# Designing a minibinder for a GreA/GreB C-terminal domain protein

The target is a transcription elongation factor GreA/GreB C-terminal domain-containing protein from Bacteroidota.

Target sequence: MKPIITRTDYDTLRNTIMFLPPMQKTKEVQLLFEELQSGDLISDSEIKPDVIRLNSYFEVEDEKTKKVLGYTITLPNDANLQEKKISVLSPLGIALIGFSEGMLVDCALPAGNKKLKILKVEN

Starting minibinder: SVSRFPLPPPGSAEARRERRERKREWRLQQRQAAPVLARQLREGMRRVAAEAAGESRRERARKVREFAREFLQAKKDLFEMMGGDDDD

Predicted starting complex, target first:
């Protein structure tokens, strides 16, 4: 499933991944990088305000436990636990970037697969 | 439901291998992140104490403890979301 990402975020993510140290290039980061390198078109006119982008605040519900958590997607260097800022290249960030409010997403996380429902997106 | 990348069939050898690899990568990342998180906690506690310098020693201590509690809870929540349960 192809993410919906603005042209600006697309360029930023590609550059960020390109210069990432090898030890931080997980399999999921490499798969995202390959997706970006394919040159897939990302239309700014198709972006709705309910899409998770860089600097979006979002809330997700774990469908198994019903626990709800909220985070802001940021670049790796801006990640900060106290501010609830997670890296776009974290397992959770990679799983959710480009998806929209209301979607139920199968996330392949280190703990195993989780189904997370996107409850809210603020842009 | 949707997913960003194709997922191997549940219970397959490929699915088990990929989960083991994700766990290994996660553990390595957490080892590297541990000193960074410890520094963030320590620096945050110092900042809260400094911001409360005009208050009583009791109130300053309480605010520092509240910050530490909230930080550790945020860490717990994030780690349970990403690396928490080991139930296969």
């Amino acid at each position: 499933m192809k993410p919906i990402i603005t042209r600006t975020d697309y360029d930023t993510l590609r550059n960020t991944i390109m210069f990432l140290p090898p030890m931080q290039k997980t399999k999921e980061v490499q798969l995202l990088f390959e997706e970006l390198q394919s040159g897939d078109l990302i239309s700014d006119s198709e972006i709705k305000p309910d899409v998770i982008r860089l600097n979006s605040y979002f809330e997700v519900e774990d469908e198994k436990t019903k626990k709800v958590l909220g985070y802001t997607i940021t670049l790796p260097n801006d990640a900060n636990l106290q501010e609830k800022k997670i890296s776009v290249l974290s397992p959770l960030g990679i799983a959710l970037i480009g998806f929209s409010e209301g979607m139920l997403v199968d996330c392949a996380l280190p703990a195993g697969n989780k189904k997370l429902k996107i409850l809210k997106v603020e842009n | 439901s949707v997913s960003r990348f194709p997922l191997p069939p549940p219970g397959s050898a490929e699915a088990r291998r990929e989960r083991r690899e994700r766990k290994r990568e996660w553990r390595l990342q957490q080892r590297q992140a541990a000193p960074v998180l410890a520094r963030q906690l320590r620096e945050g506690m110092r900042r809260v104490a400094a911001e409360a310098a005009g208050e009583s020693r009791r109130e300053r201590a309480r605010k520092v403890r509240e910050f530490a509690r909230e930080f550790l809870q945020a860490k717990k929540d994030l780690f349970e979301m990403m690396g928490g349960d080991d139930d296969d």

Every structure and outcome here is a prediction, and none rests on a binding measurement.

## L7Y

The L7Y mutant comes out level with the starting design in the prediction. The binder's loop residue L7 only grazes the target's D106, A108 and N113, while the larger tyrosine rests against A108. Meanwhile, binder R22 loses its hydrogen bond to the target's L109 backbone, which may offset the gain. The starting design remains the baseline.

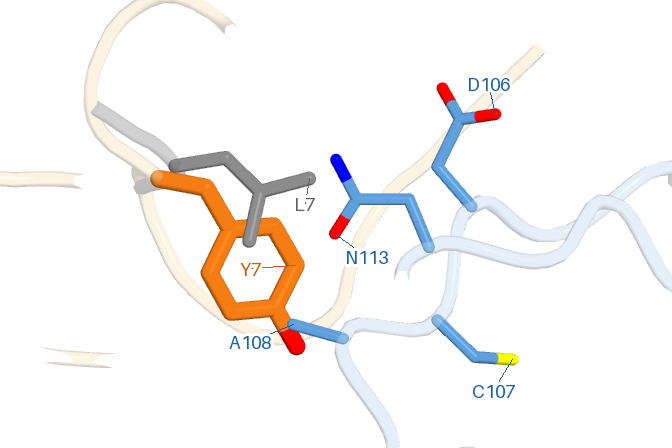
L7Y beside target D106, A108 and N113, with the old side chain in gray, the new one in orange and target residues in blue. Each close-up shows one of several predicted models, with close polar atoms joined by dashes; the text goes by what most predictions agree on, which may be fewer bonds.

## D77F

This replacement comes out behind in the prediction. In the binder's second helix, D77 forms a salt bridge with target K67 and lies against L69. Phenylalanine gives up both and merely brushes the target's Y71. The lost charge pairing is a likely cause.

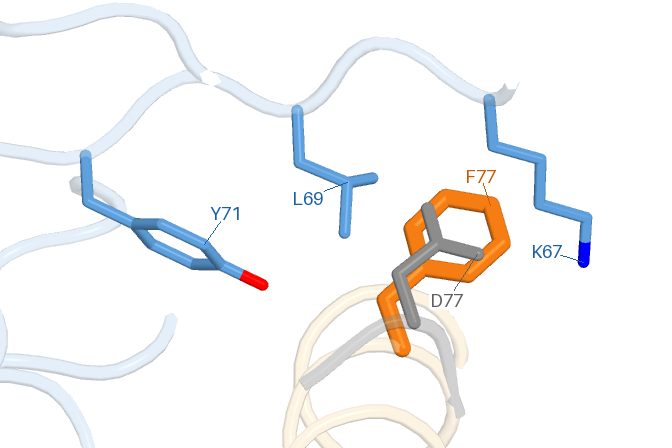
D77F with target K67, L69 and Y71.

## M81I

With M81I, the prediction is about even. Methionine in the second helix touches the target's L69 and L116, and isoleucine keeps these while adding K114. Either hydrophobic shape seems acceptable, and the baseline keeps methionine.

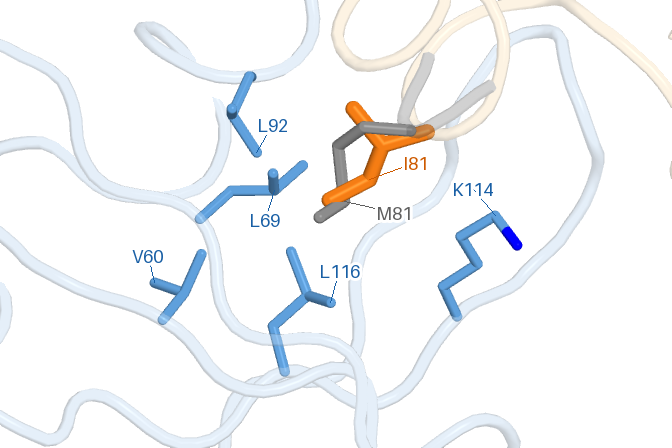
M81I among target L69, K114 and L116.

## L78E

L78E finishes neither ahead nor behind. The binder's L78, also in the second helix, sits against target Y71 and I86, whereas glutamate leans toward target L81. Binder M82 picks up I86, and binder F71 lets go of L81. This reshuffling may be why a charge is tolerated among hydrophobic neighbors.

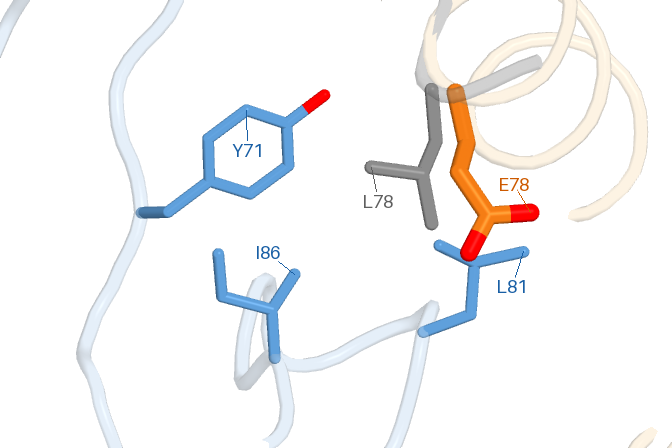
L78E near target Y71, L81 and I86.

## L78F

Phenylalanine at the same position also comes out level. It keeps the target's Y71 and I86 and extends to L81 and L92, but the binder's L37 and F71 both lose L81. The ring appears to redistribute contact without adding much, so leucine stays.

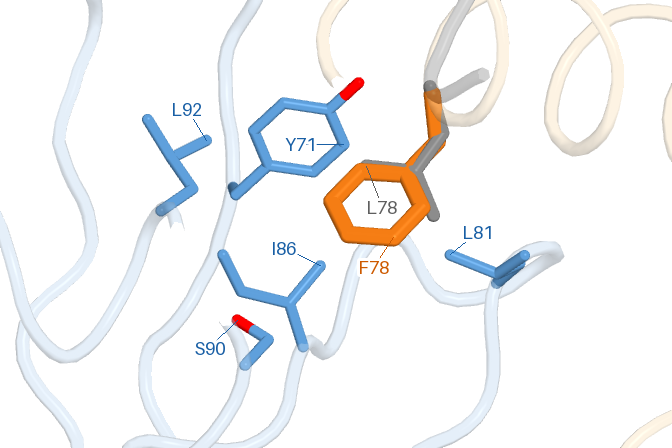
L78F with target Y71, L81, I86 and L92.

## E18R/Q40F/E80Q/M82R

This mutant falls far behind in the prediction, and the model cannot place it reliably on the target. In the baseline, binder E18 and E80 form salt bridges with target K27 and K67, while Q40 hardly reaches the target. Binder M82 nestles against target S90, P91 and L92.

Removing acids and adding arginines plausibly suits a lysine-bearing surface poorly, though no single replacement can be blamed.

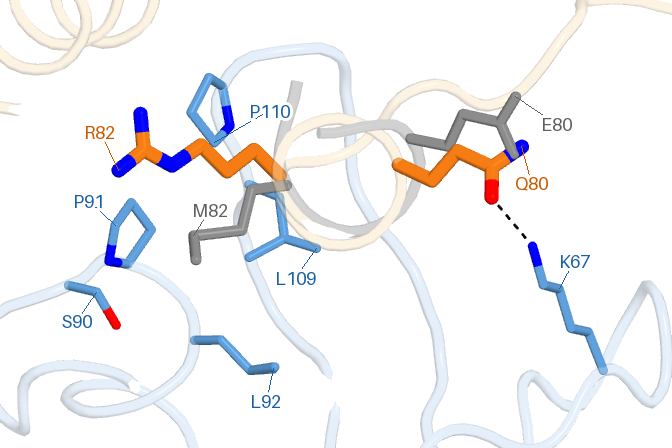
M82R and E80Q, with target K67, S90, P91 and L92.

## S1N/A74Q

The prediction puts S1N/A74Q behind the baseline. Like serine, asparagine at the binder's N-terminus touches target L104 and hydrogen-bonds to D106. Glutamine in the second helix meets the same target residues as alanine, L81 and K84. The contacts do not explain the setback.

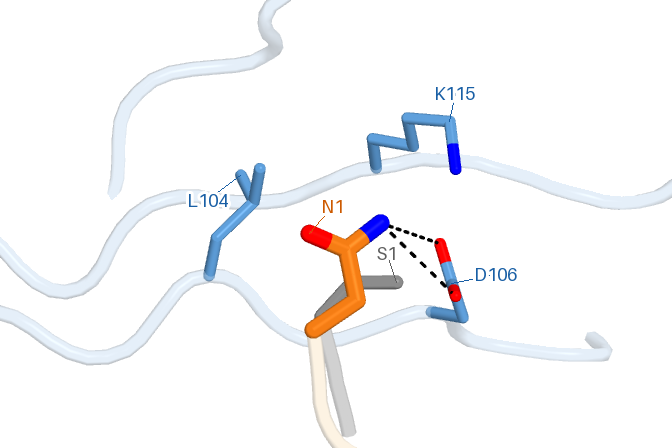
S1N beside target L104, D106 and K115.

## F5Y/K23R/E25A/A74L

Together, these replacements come out ahead in the prediction. In the binder's N-terminal loop, F5 makes nonpolar contact with target E28, L31, L32 and I94. Tyrosine keeps L31 and adds hydrogen bonds to E35 and the L32 backbone.

In the first helix, K23 scarcely reaches target P110, whereas arginine lies against it and hydrogen-bonds to its backbone. E25A sacrifices most contact with target T26 but removes a negative charge near target E28. In the second helix, L74 adds target Q82 to the L81 and K84 that alanine touches.

New hydrogen bonds, less repulsion and fuller packing could all contribute. The whole set becomes the baseline.

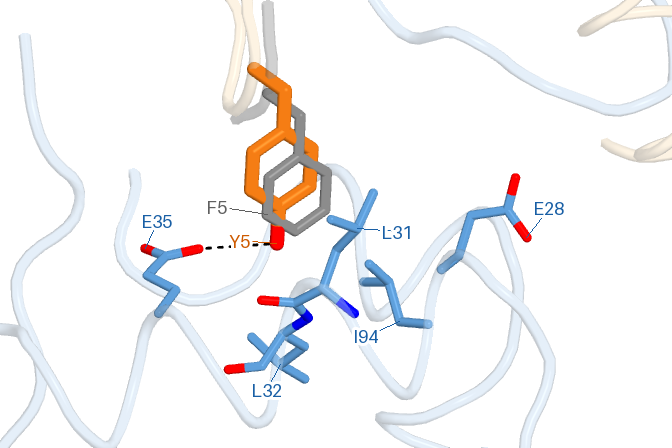
F5Y among target E28, L31, L32, E35 and I94.

## M82E

M82E comes out ahead of that baseline in the prediction. Glutamate drops methionine's contact with target S90 but keeps P91, L92 and the backbone hydrogen bond with A111. It also hydrogen-bonds to the L92 backbone, while the backbones of binder E80 and M81 gain bonds to target K114.

A carboxylate can accept a hydrogen bond from an exposed backbone NH far better than methionine can, which probably helps anchor this end of the second helix. M82E is carried forward.

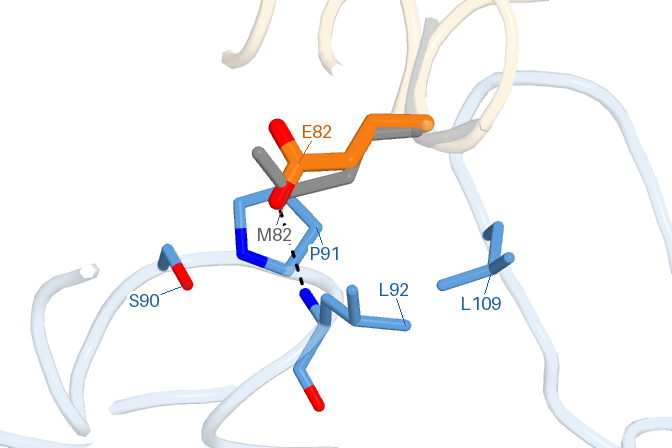
M82E next to target S90, P91 and L92.

## S1E

Here the mutant comes out behind in the prediction. Glutamate retains serine's contact with target L104 and gains a salt bridge with K115, but it also sits near the acidic D106. Repulsion may outweigh the new pairing, or the position may simply prefer a small side chain.

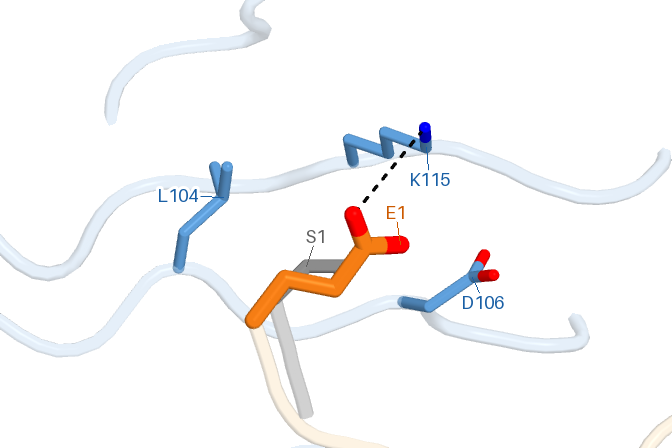
S1E with target L104, D106 and K115.

## S3N/E18A/R47M/G83D

This combination lands behind the baseline in the prediction. Asparagine at binder position 3 touches target D106 more firmly than serine does. However, E18A removes the salt bridge with target K27, and R47M removes a hydrogen bond to target Q82. G83D turns a faint contact with target P110 and A111 into none that persists.

The binder also settles differently, with R19 and R22 losing hydrogen bonds to the target's A111 and L109 backbones. These polar losses from the first helix offer a plausible explanation.

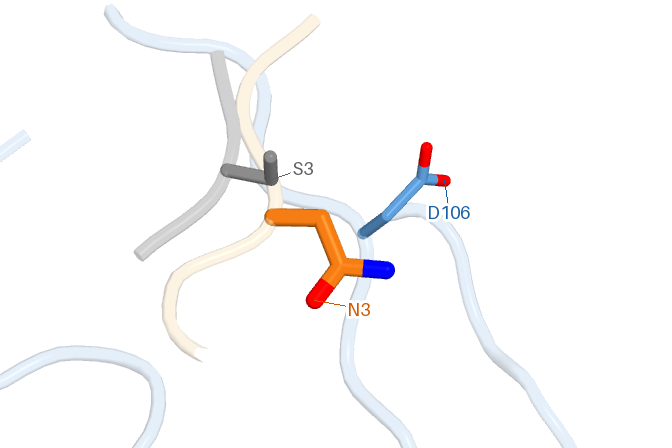
S3N beside target D106.

## L7Y/L28Y

The two tyrosines come out ahead in the prediction. Binder L7 touches target D106 in the baseline, and Y7 adds A108 and a hydrogen bond to the D106 backbone. In the first helix, Y28 covers target Q24 as well as the M23 that leucine reaches. Binder Y5 gains contact with target K27 and a hydrogen bond to E28, although binder R4 loses its salt bridge with target E35.

Broader aromatic coverage may be the benefit. L7Y alone is level on the starting design, but the baseline has since changed, so the credit cannot simply go to L28Y. Both replacements are kept.

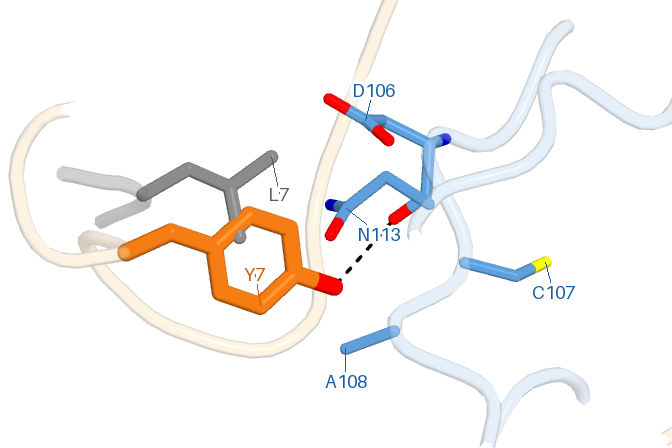
L7Y with target D106, A108 and N113.

## W26V/Q29L/L37N/L74W

The prediction leaves this mutant far behind, with no dependable placement on the target. In the baseline's first helix, W26 lies against target P91 and P110, Q29 hydrogen-bonds to target Q24, and L37 touches target L81. Binder L74 fits against target L81, Q82 and K84.

Valine lacks the broad ring that suits prolines, leucine's side chain cannot hydrogen-bond, asparagine is a poor hydrophobic partner, and tryptophan may crowd position 74. Any of these could contribute.

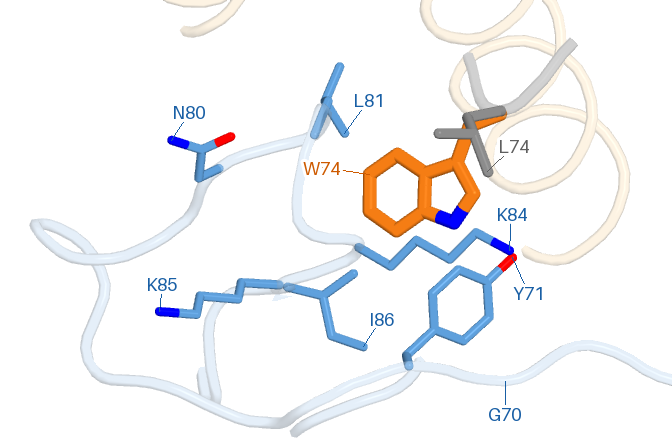
L74W near target L81, K84 and I86.

## R4G/Y5D/F71Y/L74M

These replacements come out behind in the prediction. Binder R4 normally touches target M1, I97 and F99 and hydrogen-bonds to the backbones of I94, A95 and I97. Binder Y5 engages target K27, E28 and L31. Neither glycine nor aspartate holds a lasting contact, and binder V2 loses its backbone pairing with target L104.

The binder's new Y71 and M74 keep their predecessors' partners around target L81 and Q82, so the loosened N-terminal loop is the likelier cause.

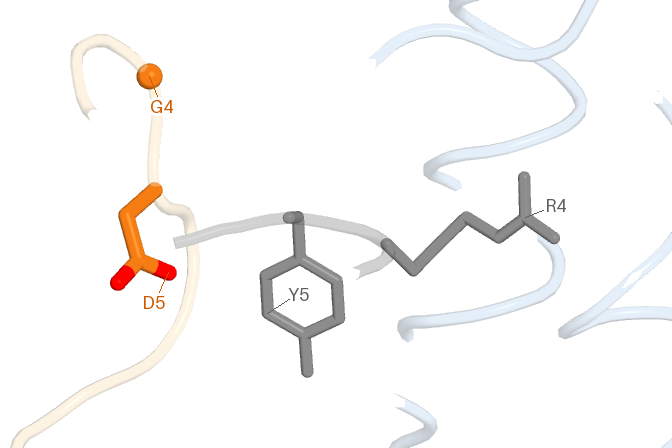
R4G and Y5D, with the old binder overlaid on the new pose and no target residue near enough to draw.

## R4A/E18R/E21D/E82W

This mutant comes out far behind in the prediction. Alanine loses binder R4's hold on the target backbone, and E18R breaks the salt bridge with target K27. E21D removes only a glancing contact with target T26. Tryptophan at binder position 82 still touches target P91 and L92 but loses the hydrogen bonds to L92 and A111.

The binder moves on the target, and its V2 comes away from target F99, L104 and V105. Weakening several anchors at once probably accounts for the large drop.

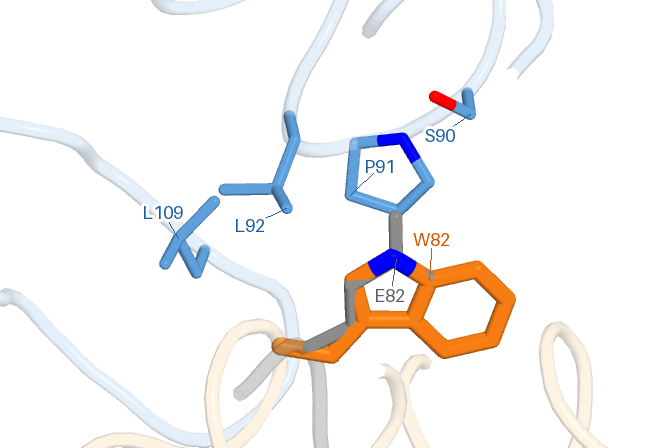
E82W with target S90, P91 and L92.

## A25Y/D77W

A25Y/D77W ends up far behind in the prediction. Binder A25 sits against target Q24 with a backbone hydrogen bond, whereas tyrosine contacts T26 instead. Nearby, binder R24 loses target M23, and binder Y5 loses target K27 and its hydrogen bond to E28.

Tryptophan at binder position 77 keeps target L69 but forfeits the K67 salt bridge. That echoes D77F, though bulk at position 25 may share the blame.

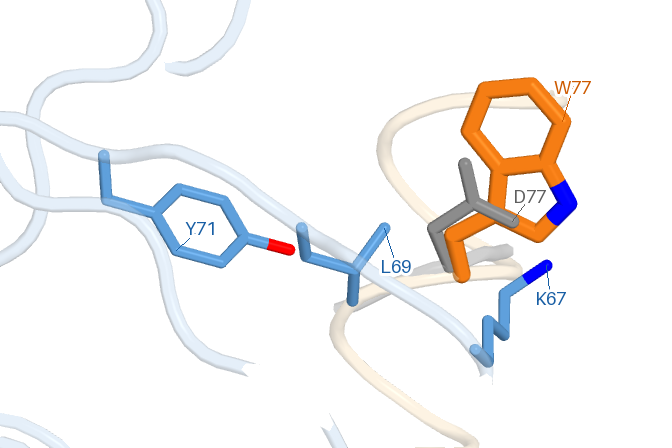
D77W beside target K67, L69 and Y71.

## What this target wants from a binder

The best design carries F5Y/L7Y/K23R/E25A/L28Y/A74L/M82E. It comes out far ahead of the start in the prediction, with a confidently modelled interface.

Final minibinder: SVSRYPYPPPGSAEARRERRERRRAWRYQQRQAAPVLARQLREGMRRVAAEAAGESRRERARKVREFAREFLQLKKDLFEMEGGDDDD

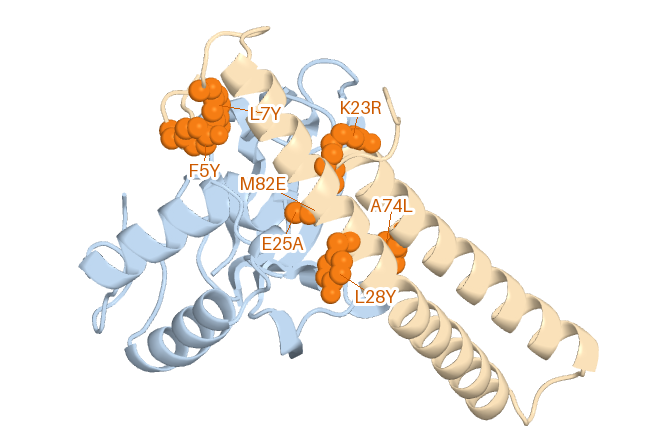
The final complex, with the target in pale blue, the binder in pale orange and side chains that differ from the start as orange spheres.

The predictions favor an N-terminal loop that pairs its backbone with the target's L104 and D106 through binder V2. They also favor an arginine at binder position 4 to bond with the target backbone around I94 to I97, and tyrosines at 5 and 7 for both packing and hydrogen bonding.

Along the first helix, the favored design has E18 facing target K27, with arginines at 19, 22 and 23 along the target's A108 to G112 stretch. Binder W26 covers target P91 and P110, while a small A25, an aromatic Y28 and a polar Q29 gather around target M23 and Q24. Many of these positions change only in groups or not at all, so their individual worth is uncertain.

In the second helix, the predictions favor hydrophobic side chains at binder positions 71 and 74 around target L81, and acids at 77 and 80 facing target K67. Glutamate at 82, bonded to the target's L92 backbone, is the one replacement that comes out ahead on its own. Binder positions 78 and 81 tolerate the alternatives tried.

The predictions argue against an aromatic ring at binder position 77 and glutamate at position 1. They also disfavor combinations that strip away R4, E18 or W26, or put arginine or tryptophan at 82.